# Exploring a nanobody interface with a MIP18 family-like protein

The starting design is a 122-residue nanobody, modelled with all three CDR loops against a bacterial MIP18 family-like domain-containing protein.

Target sequence: MSETLEMKPASEEELREALYDVVDPELGIDVVNLGLIYGIHIDDSNVATIDMTLTSAACPLTDVIEDQAKSATDGLVSELRINWVWMPPWGPDKITDDGREQLRALGFNV

Starting nanobody: QVQLQESGGGLVQAGGSLRLSCAASGTTSSIYSEGWYRQAPGKERELVAGIVLGVLTKYADSVKGRFTISRDNAKNTVYLQMNSLKPEDTAVYYCAVKRYSRYRPGELERYWGQGTQVTVSS

Co-folded model of the target and the binder:
Amino acid sequence: MSETLEMKPASEEELREALYDVVDPELGIDVVNLGLIYGIHIDDSNVATIDMTLTSAACPLTDVIEDQAKSATDGLVSELRINWVWMPPWGPDKITDDGREQLRALGFNV
Amino acid sequence: QVQLQESGGGLVQAGGSLRLSCAASGTTSSIYSEGWYRQAPGKERELVAGIVLGVLTKYADSVKGRFTISRDNAKNTVYLQMNSLKPEDTAVYYCAVKRYSRYRPGELERYWGQGTQVTVSS
Repeated sequence: MSETLEMKPASEEELREALYDVVDPELGIDVVNLGLIYGIHIDDSNVATIDMTLTSAACPLTDVIEDQAKSATDGLVSELRINWVWMPPWGPDKITDDGREQLRALGFNV
Repeated sequence: QVQLQESGGGLVQAGGSLRLSCAASGTTSSIYSEGWYRQAPGKERELVAGIVLGVLTKYADSVKGRFTISRDNAKNTVYLQMNSLKPEDTAVYYCAVKRYSRYRPGELERYWGQGTQVTVSS
């Protein structure tokens, strides 16, 4: 058992770091800097659940983000789950300073 | 497949207003971004206004403060409200959307409308 597994529970910090690789495909800005992460939870079986939101507009990113998140956390967790939440509603005020800088470089008024 | 139908173009005097509409039909559940572009004779097509993630907007400097992009989710329709029109706004205006490819996960496909003429006279 111990020889074949390096399955210690991932930390929230390790998962947050991996989520910087999960990006909006047109913006190229990660879900952390876009302010889309509402929570990160890891249970005793090393199953991670990410509370994540999307904008109120019908933007169908869920499948893309789930696929990227699973790839980015491969090898860190036994399973990754996304819990899509809509409360509180996302707004541009949740974007980090670094995210705003990246968006301004792309021409967005933030 | 997404089909886009623009409407609302026409002839208007300088200082006037027009509202363009772009109705999307077909496989619209996967639309990622919407935008309005314009092309004047002899010039390259340029972005006028765009919406990404349903709420992040950008505008060309030449239209900022005069044009407003918006959408109606229930009607799958995007609008361009054009106020304080100038002769240099004369162009064919095109609606465009990007949606996720059904066949190549994570890739975006762009679709164009046929365009609507806006002519601003002095």

Numbering runs sequentially along each chain, without an antibody scheme. All structures and binding effects here are computed rather than measured.

In CDR1, Ser30 rests on target Pro60, while Tyr32 hydrogen-bonds to target Asp24. CDR2 covers a largely hydrophobic patch, with Val52 against target Leu27 and Phe108, and Leu56 against target Pro92, Leu103 and Phe108. In CDR3, Lys98 forms a salt bridge with target Glu26, and Tyr100 lies on a target helix. This design is the first lead.

## Trial 1: Positions 29 and 53

Threonine in place of Ser29, with arginine in place of Leu53, is predicted to reduce binding. Ser29 in CDR1 has no stable contact, whereas Leu53 in CDR2 packs against target Thr55 and makes a backbone hydrogen bond to it. The variant cannot be placed reliably, so the cause is unclear, and neither swap is kept.

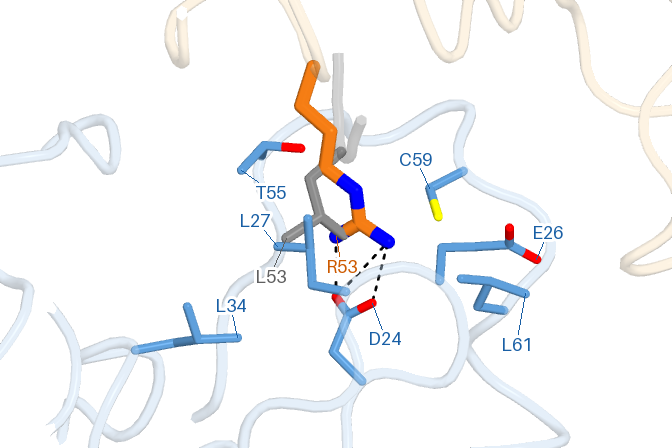
Arginine in place of Leu53 near target Asp24, Leu27 and Thr55, with the old side chain gray, the new one orange and target residues blue. These views use one predicted model apiece and draw its polar contacts as dashes; the text goes by what most predictions agree on, which may be fewer bonds.

## Trial 2: Positions 53 and 57

With histidine in place of Leu53 and tyrosine in place of Thr57, the binder is expected to bind about as tightly. His53 stays against target Thr55 and hydrogen-bonds to it and Asp24. Thr57 only grazes target Phe108 and Asn109; Tyr57 bonds to Asn109 backbone to backbone, which needs no particular side chain. The current lead stays.

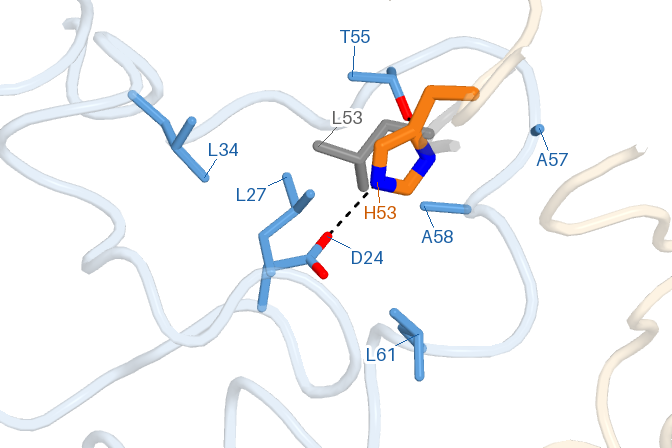
Histidine in place of Leu53, near target Asp24 and Thr55.

## Trial 3: Position 53

As for asparagine in place of Leu53, predicted binding is essentially unaffected. Asn53 hydrogen-bonds to target Thr55 and touches Ser56, but the pose shifts, costing packing against target Pro60, Asp24 and Trp90. Gains and losses may cancel, and the swap is dropped.

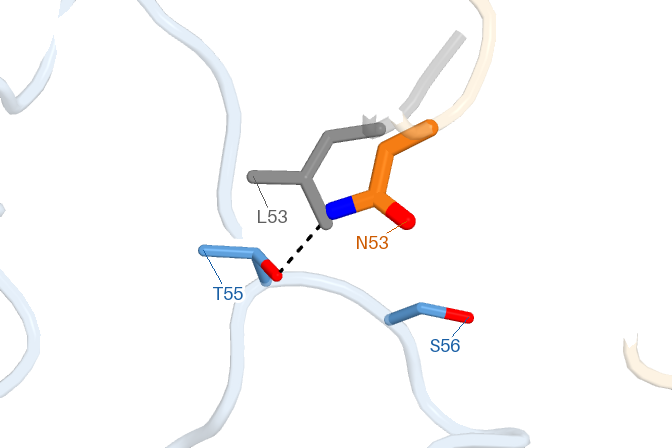
Asparagine in place of Leu53 beside target Thr55 and Ser56, with the old binder laid onto the new pose.

## Trial 4: Position 33

Arginine in place of Ser33 is worth a look, because it impairs predicted binding. Ser33 in CDR1 has no steady partner. Arginine might seem suited to nearby target Glu26, but no dependable pose emerges, perhaps because the long side chain lacks room. Serine stays.

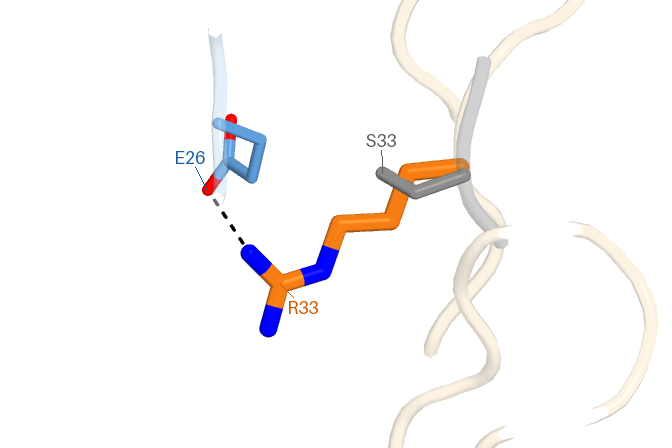
Arginine in place of Ser33, near target Glu26.

## Trial 5: Positions 100 and 108

With asparagine in place of Tyr100 and isoleucine in place of Leu108, modelled binding appears diminished. In the current lead, these CDR3 residues meet the target helix (Pro60, Leu61, Val64) and target Glu26, respectively. Small, polar asparagine probably covers the nonpolar helix poorly, though the pose is uncertain and neither swap is isolated. Both are discarded.

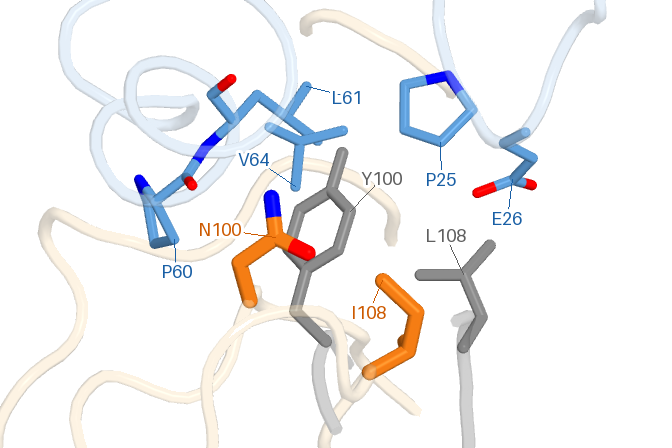
Asparagine in place of Tyr100 and isoleucine in place of Leu108, near target Glu26, Pro60, Leu61 and Val64.

## Trial 6: Position 100

Between the current lead and a variant with tryptophan in place of Tyr100, the better predicted binder is neither. Trp100 keeps the helix contacts and also reaches target Pro25. The larger ring seems to fit without adding much, so tyrosine remains.

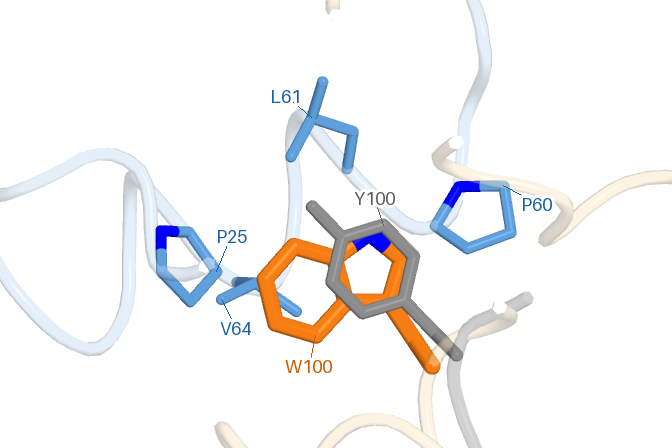
Tryptophan in place of Tyr100, with target Pro25, Pro60, Leu61 and Val64.

## Trial 7: Positions 32 and 33

Valine in place of Tyr32, with asparagine in place of Ser33, does essentially nothing to predicted binding. Val32 trades tyrosine's contacts with target Asp24, Glu26 and Leu61 for packing against Pro60. Asn33 gains a hydrogen bond to target Glu26, which may compensate. The current lead is unchanged.

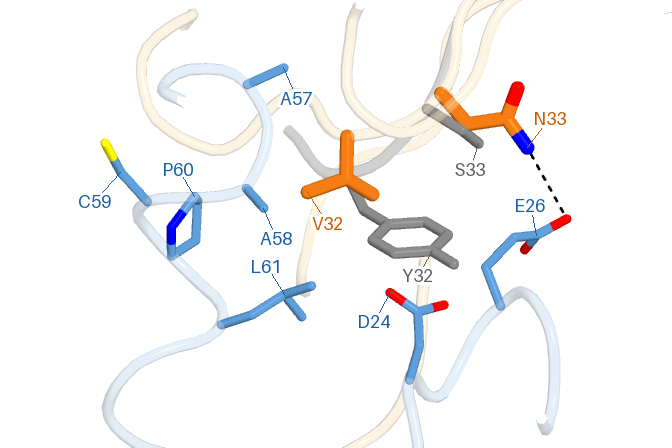
Valine in place of Tyr32 and asparagine in place of Ser33, near target Asp24, Glu26 and Pro60.

## Trial 8: Positions 30 and 56

With aspartate in place of Ser30 and glutamine in place of Leu56, the binder is expected to bind less tightly. Its placement is too uncertain to read contacts. A charge beside target Pro60 could be costly, as could a polar amide against target Pro92, Leu103 and Phe108. Neither swap is kept.

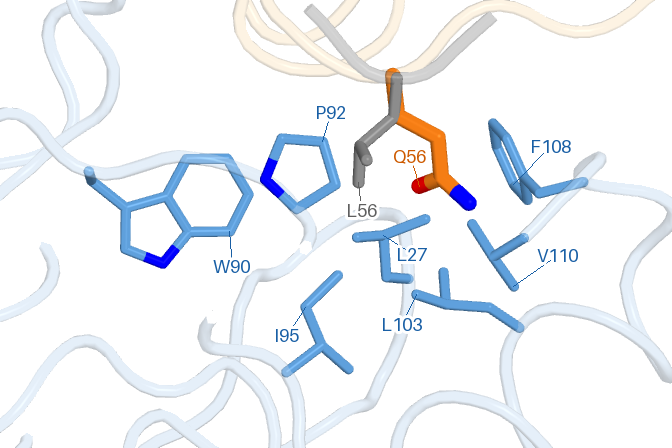
Glutamine in place of Leu56 near target Pro92, Leu103 and Phe108, with the variant laid onto the earlier design's pose.

## Trial 9: Positions 53 and 54

As for methionine in place of Leu53 and glutamine in place of Gly54, predicted binding improves. Met53 lacks the backbone hydrogen bond to target Thr55, but still packs there and reaches target Leu36. Gln54 brushes target Thr55 and Ser56, where glycine has no lasting contact. Methionine's flexible, nonpolar reach may help, although the credit cannot be divided. This variant becomes the current lead.

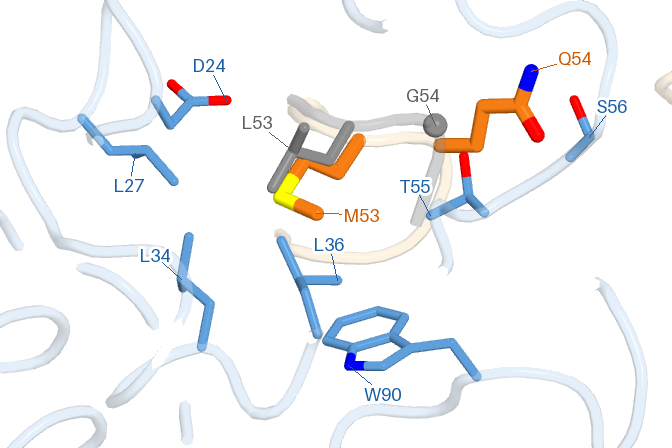
Methionine in place of Leu53 and glutamine in place of Gly54, near target Leu36, Thr55 and Ser56.

## Trial 10: Positions 30 and 56

Tyrosine in place of Ser30, with tryptophan in place of Leu56, deserves a look, because it severely impairs predicted binding. Ser30 only skims target Pro60 in the current lead, while Leu56 already nestles into the hydrophobic patch. Either ring might crowd the interface, but there is no trustworthy pose to check. Both are dropped.

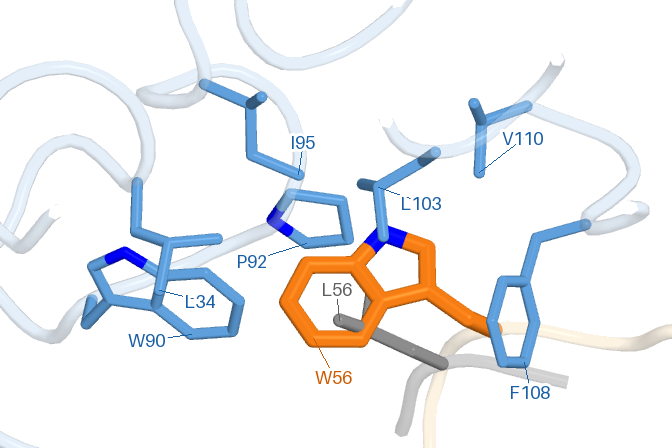
Tryptophan in place of Leu56, near target Trp90, Pro92, Leu103 and Phe108.

## Trial 11: Positions 32 and 55

With arginine in place of Tyr32 and alanine in place of Val55, modelled binding appears enhanced. Where tyrosine offers a neutral hydrogen bond, positively charged Arg32 forms salt bridges with target Asp24 and Glu26. Binder Ser33 also gains a hydrogen bond to that glutamate.

Ala55 keeps target Pro92 but gives up Trp90, while binder Met53 and Tyr100 lose target Leu36 and Val64, respectively. Charge pairing plausibly outweighs the lost packing, though neither swap is tested alone. Both are carried forward.

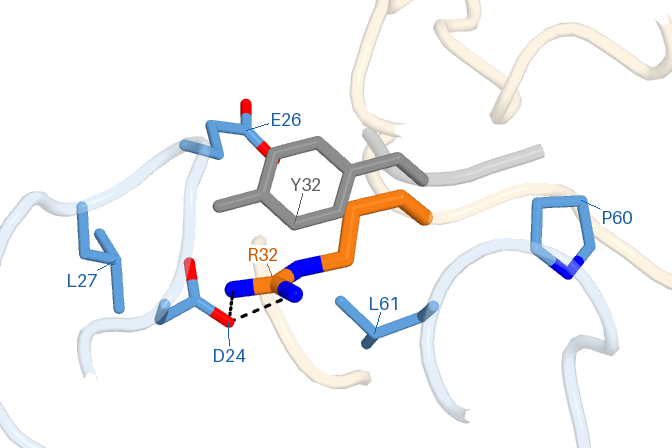
Arginine in place of Tyr32, near target Asp24 and Glu26.

## Trial 12: Position 100

Between the current lead and a variant with methionine in place of Tyr100, the better predicted binder is the variant. Both side chains touch target Pro25, Pro60 and Leu61, so the contacts do not explain the gain. A flexible chain may simply fit this nonpolar surface better. Met100 joins the current lead.

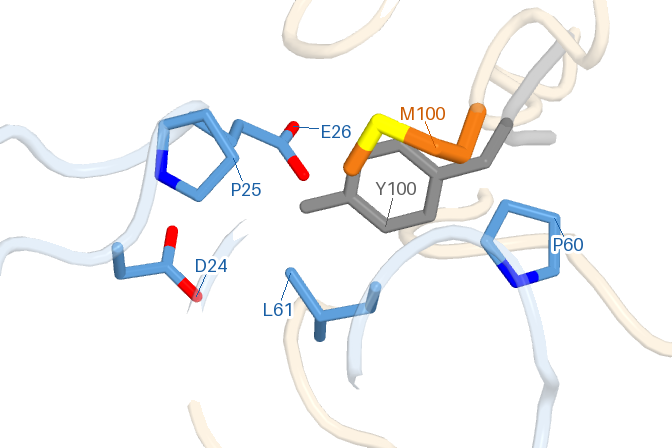
Methionine in place of Tyr100, near target Pro25, Pro60 and Leu61.

## Trial 13: Positions 29 and 33

Threonine in place of Ser29, with asparagine in place of Ser33, is predicted to reduce binding sharply. Position 29 stays peripheral, and Asn33 keeps the hydrogen bond to target Glu26. However, binder Arg32 loses its salt bridge to that residue, and binder Val52 leaves target Glu26 and Leu27. The larger amide may disturb its neighbours, at a cost that binder Leu56's new contact with target Ile95 does not repay. Both serines stay.

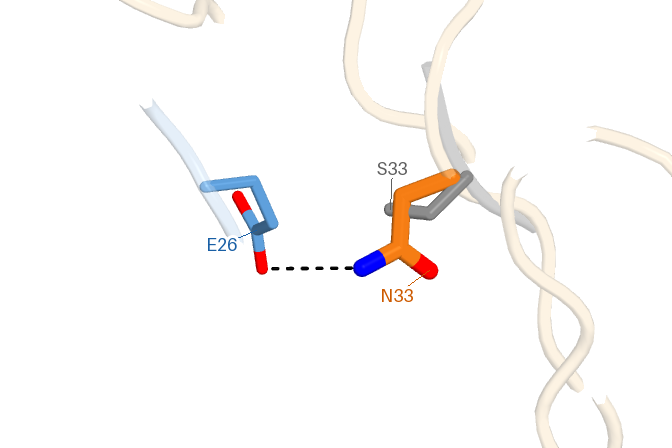
Asparagine in place of Ser33, beside target Glu26.

## Trial 14: Position 108

With alanine in place of Leu108, the binder is expected to bind less tightly. Alanine loses leucine's contact with target Glu26. Binder Val52 also loses that residue, and binder Met100 loses target Pro60. Leucine's bulk seems to brace the surrounding interface, and it is retained.

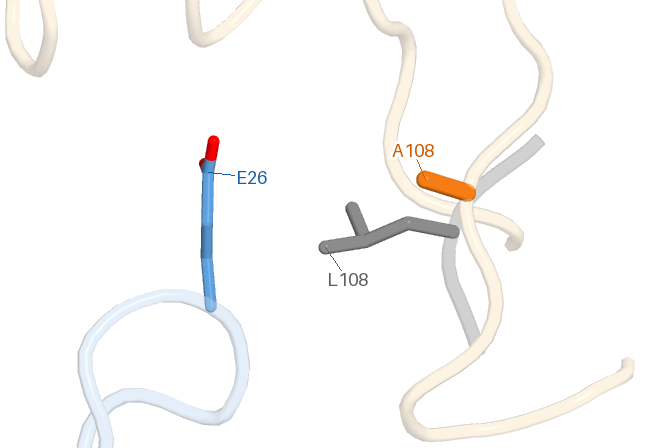
Alanine in place of Leu108, near target Glu26.

## Trial 15: Positions 28 and 102

As for isoleucine in place of Thr28 and phenylalanine in place of Arg102, predicted binding is about the same. Position 28 in CDR1 makes no steady contact either way. In CDR3, Phe102 reaches target Pro60 where arginine has no regular partner, yet brings no evident benefit. The current lead stays.

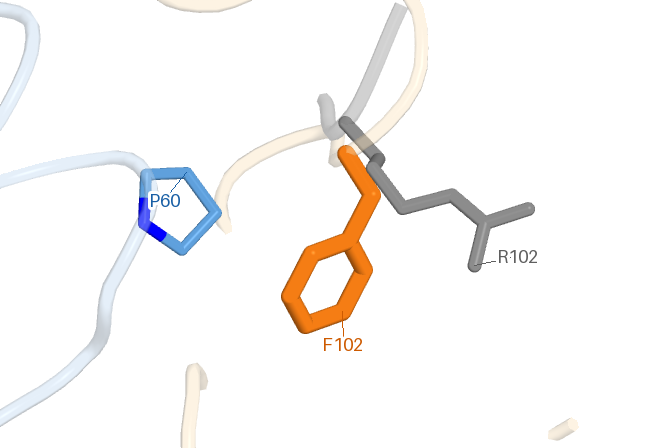
Phenylalanine in place of Arg102, beside target Pro60.

## Trial 16: Positions 33 and 98

Alanine in place of Ser33, with histidine in place of Lys98, merits a look, because it greatly impairs predicted binding. Ala33 touches target Glu26 but lacks serine's hydrogen bond. His98 supplies one, where lysine in the current lead only grazes the glutamate. CDR2 gains packing against target Leu27, Leu34 and Ile95, yet binder Arg32 again loses its bridge to target Glu26, a plausible cause of the drop. Neither swap is kept.

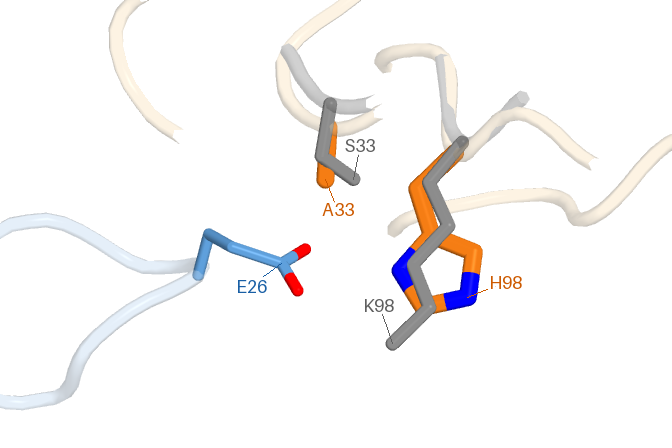
Histidine in place of Lys98 and alanine in place of Ser33, around target Glu26.

## Trial 17: Positions 32 and 56

With histidine in place of Arg32 and valine in place of Leu56, modelled binding appears diminished. Mostly neutral His32 hydrogen-bonds to target Asp24 and touches Glu26 and Leu61, but forms no salt bridges. Shorter Val56 keeps target Phe108 while losing Trp90, Pro92 and Leu103. Either loss could explain the result, despite some added packing elsewhere. Both swaps are dropped.

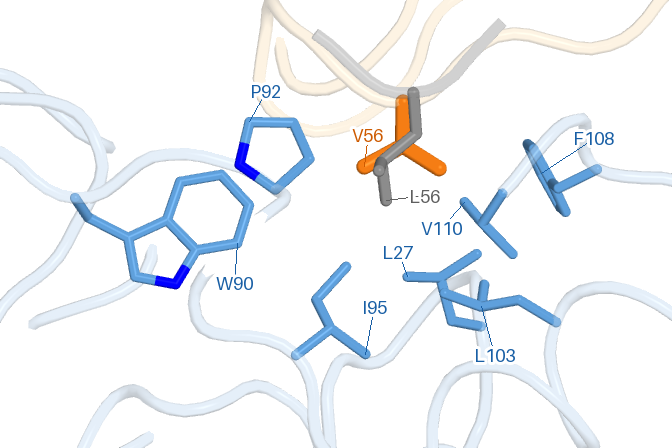
Valine in place of Leu56, near target Trp90, Pro92, Leu103 and Phe108.

## The final design and the target's preferences

The best design is the lead from trial 12: QVQLQESGGGLVQAGGSLRLSCAASGTTSSIRSEGWYRQAPGKERELVAGIVMQALTKYADSVKGRFTISRDNAKNTVYLQMNSLKPEDTAVYYCAVKRMSRYRPGELERYWGQGTQVTVSS

It carries Arg32, Met53, Gln54, Ala55 and Met100, and is predicted to bind far better than the start, with moderate confidence in the modelled interface.

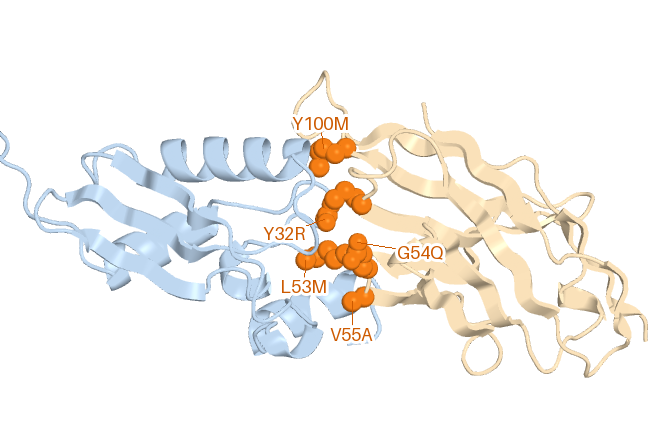
The whole final complex, with the target pale blue, the binder pale orange and side chains that differ from the start as orange spheres.

At the target's acidic loop, the predictions favor arginine at binder position 32, pairing with target Asp24 and Glu26. Around that glutamate they favor a small hydrogen-bonding serine at binder position 33 and leucine's bulk at 108.

On the nonpolar surfaces, they favor medium-sized hydrophobic side chains: binder Leu56 against target Trp90, Pro92, Leu103 and Phe108, and binder Met100 against target Pro25, Pro60 and Leu61. Binder Met53, lying on target Thr55 and Trp90, is favored together with Gln54. Binder Val52 and Lys58 also hold contacts with target Phe108, though neither is varied.

The predictions disfavor variants that break the salt bridge from binder Arg32 to target Glu26, trim binder Leu108, or make position 56 polar, bulkier or shorter, although much of this evidence comes from paired swaps. Extra contacts alone are not enough, and a swap tolerated in one setting, such as asparagine at position 33, may be costly once its neighbours change.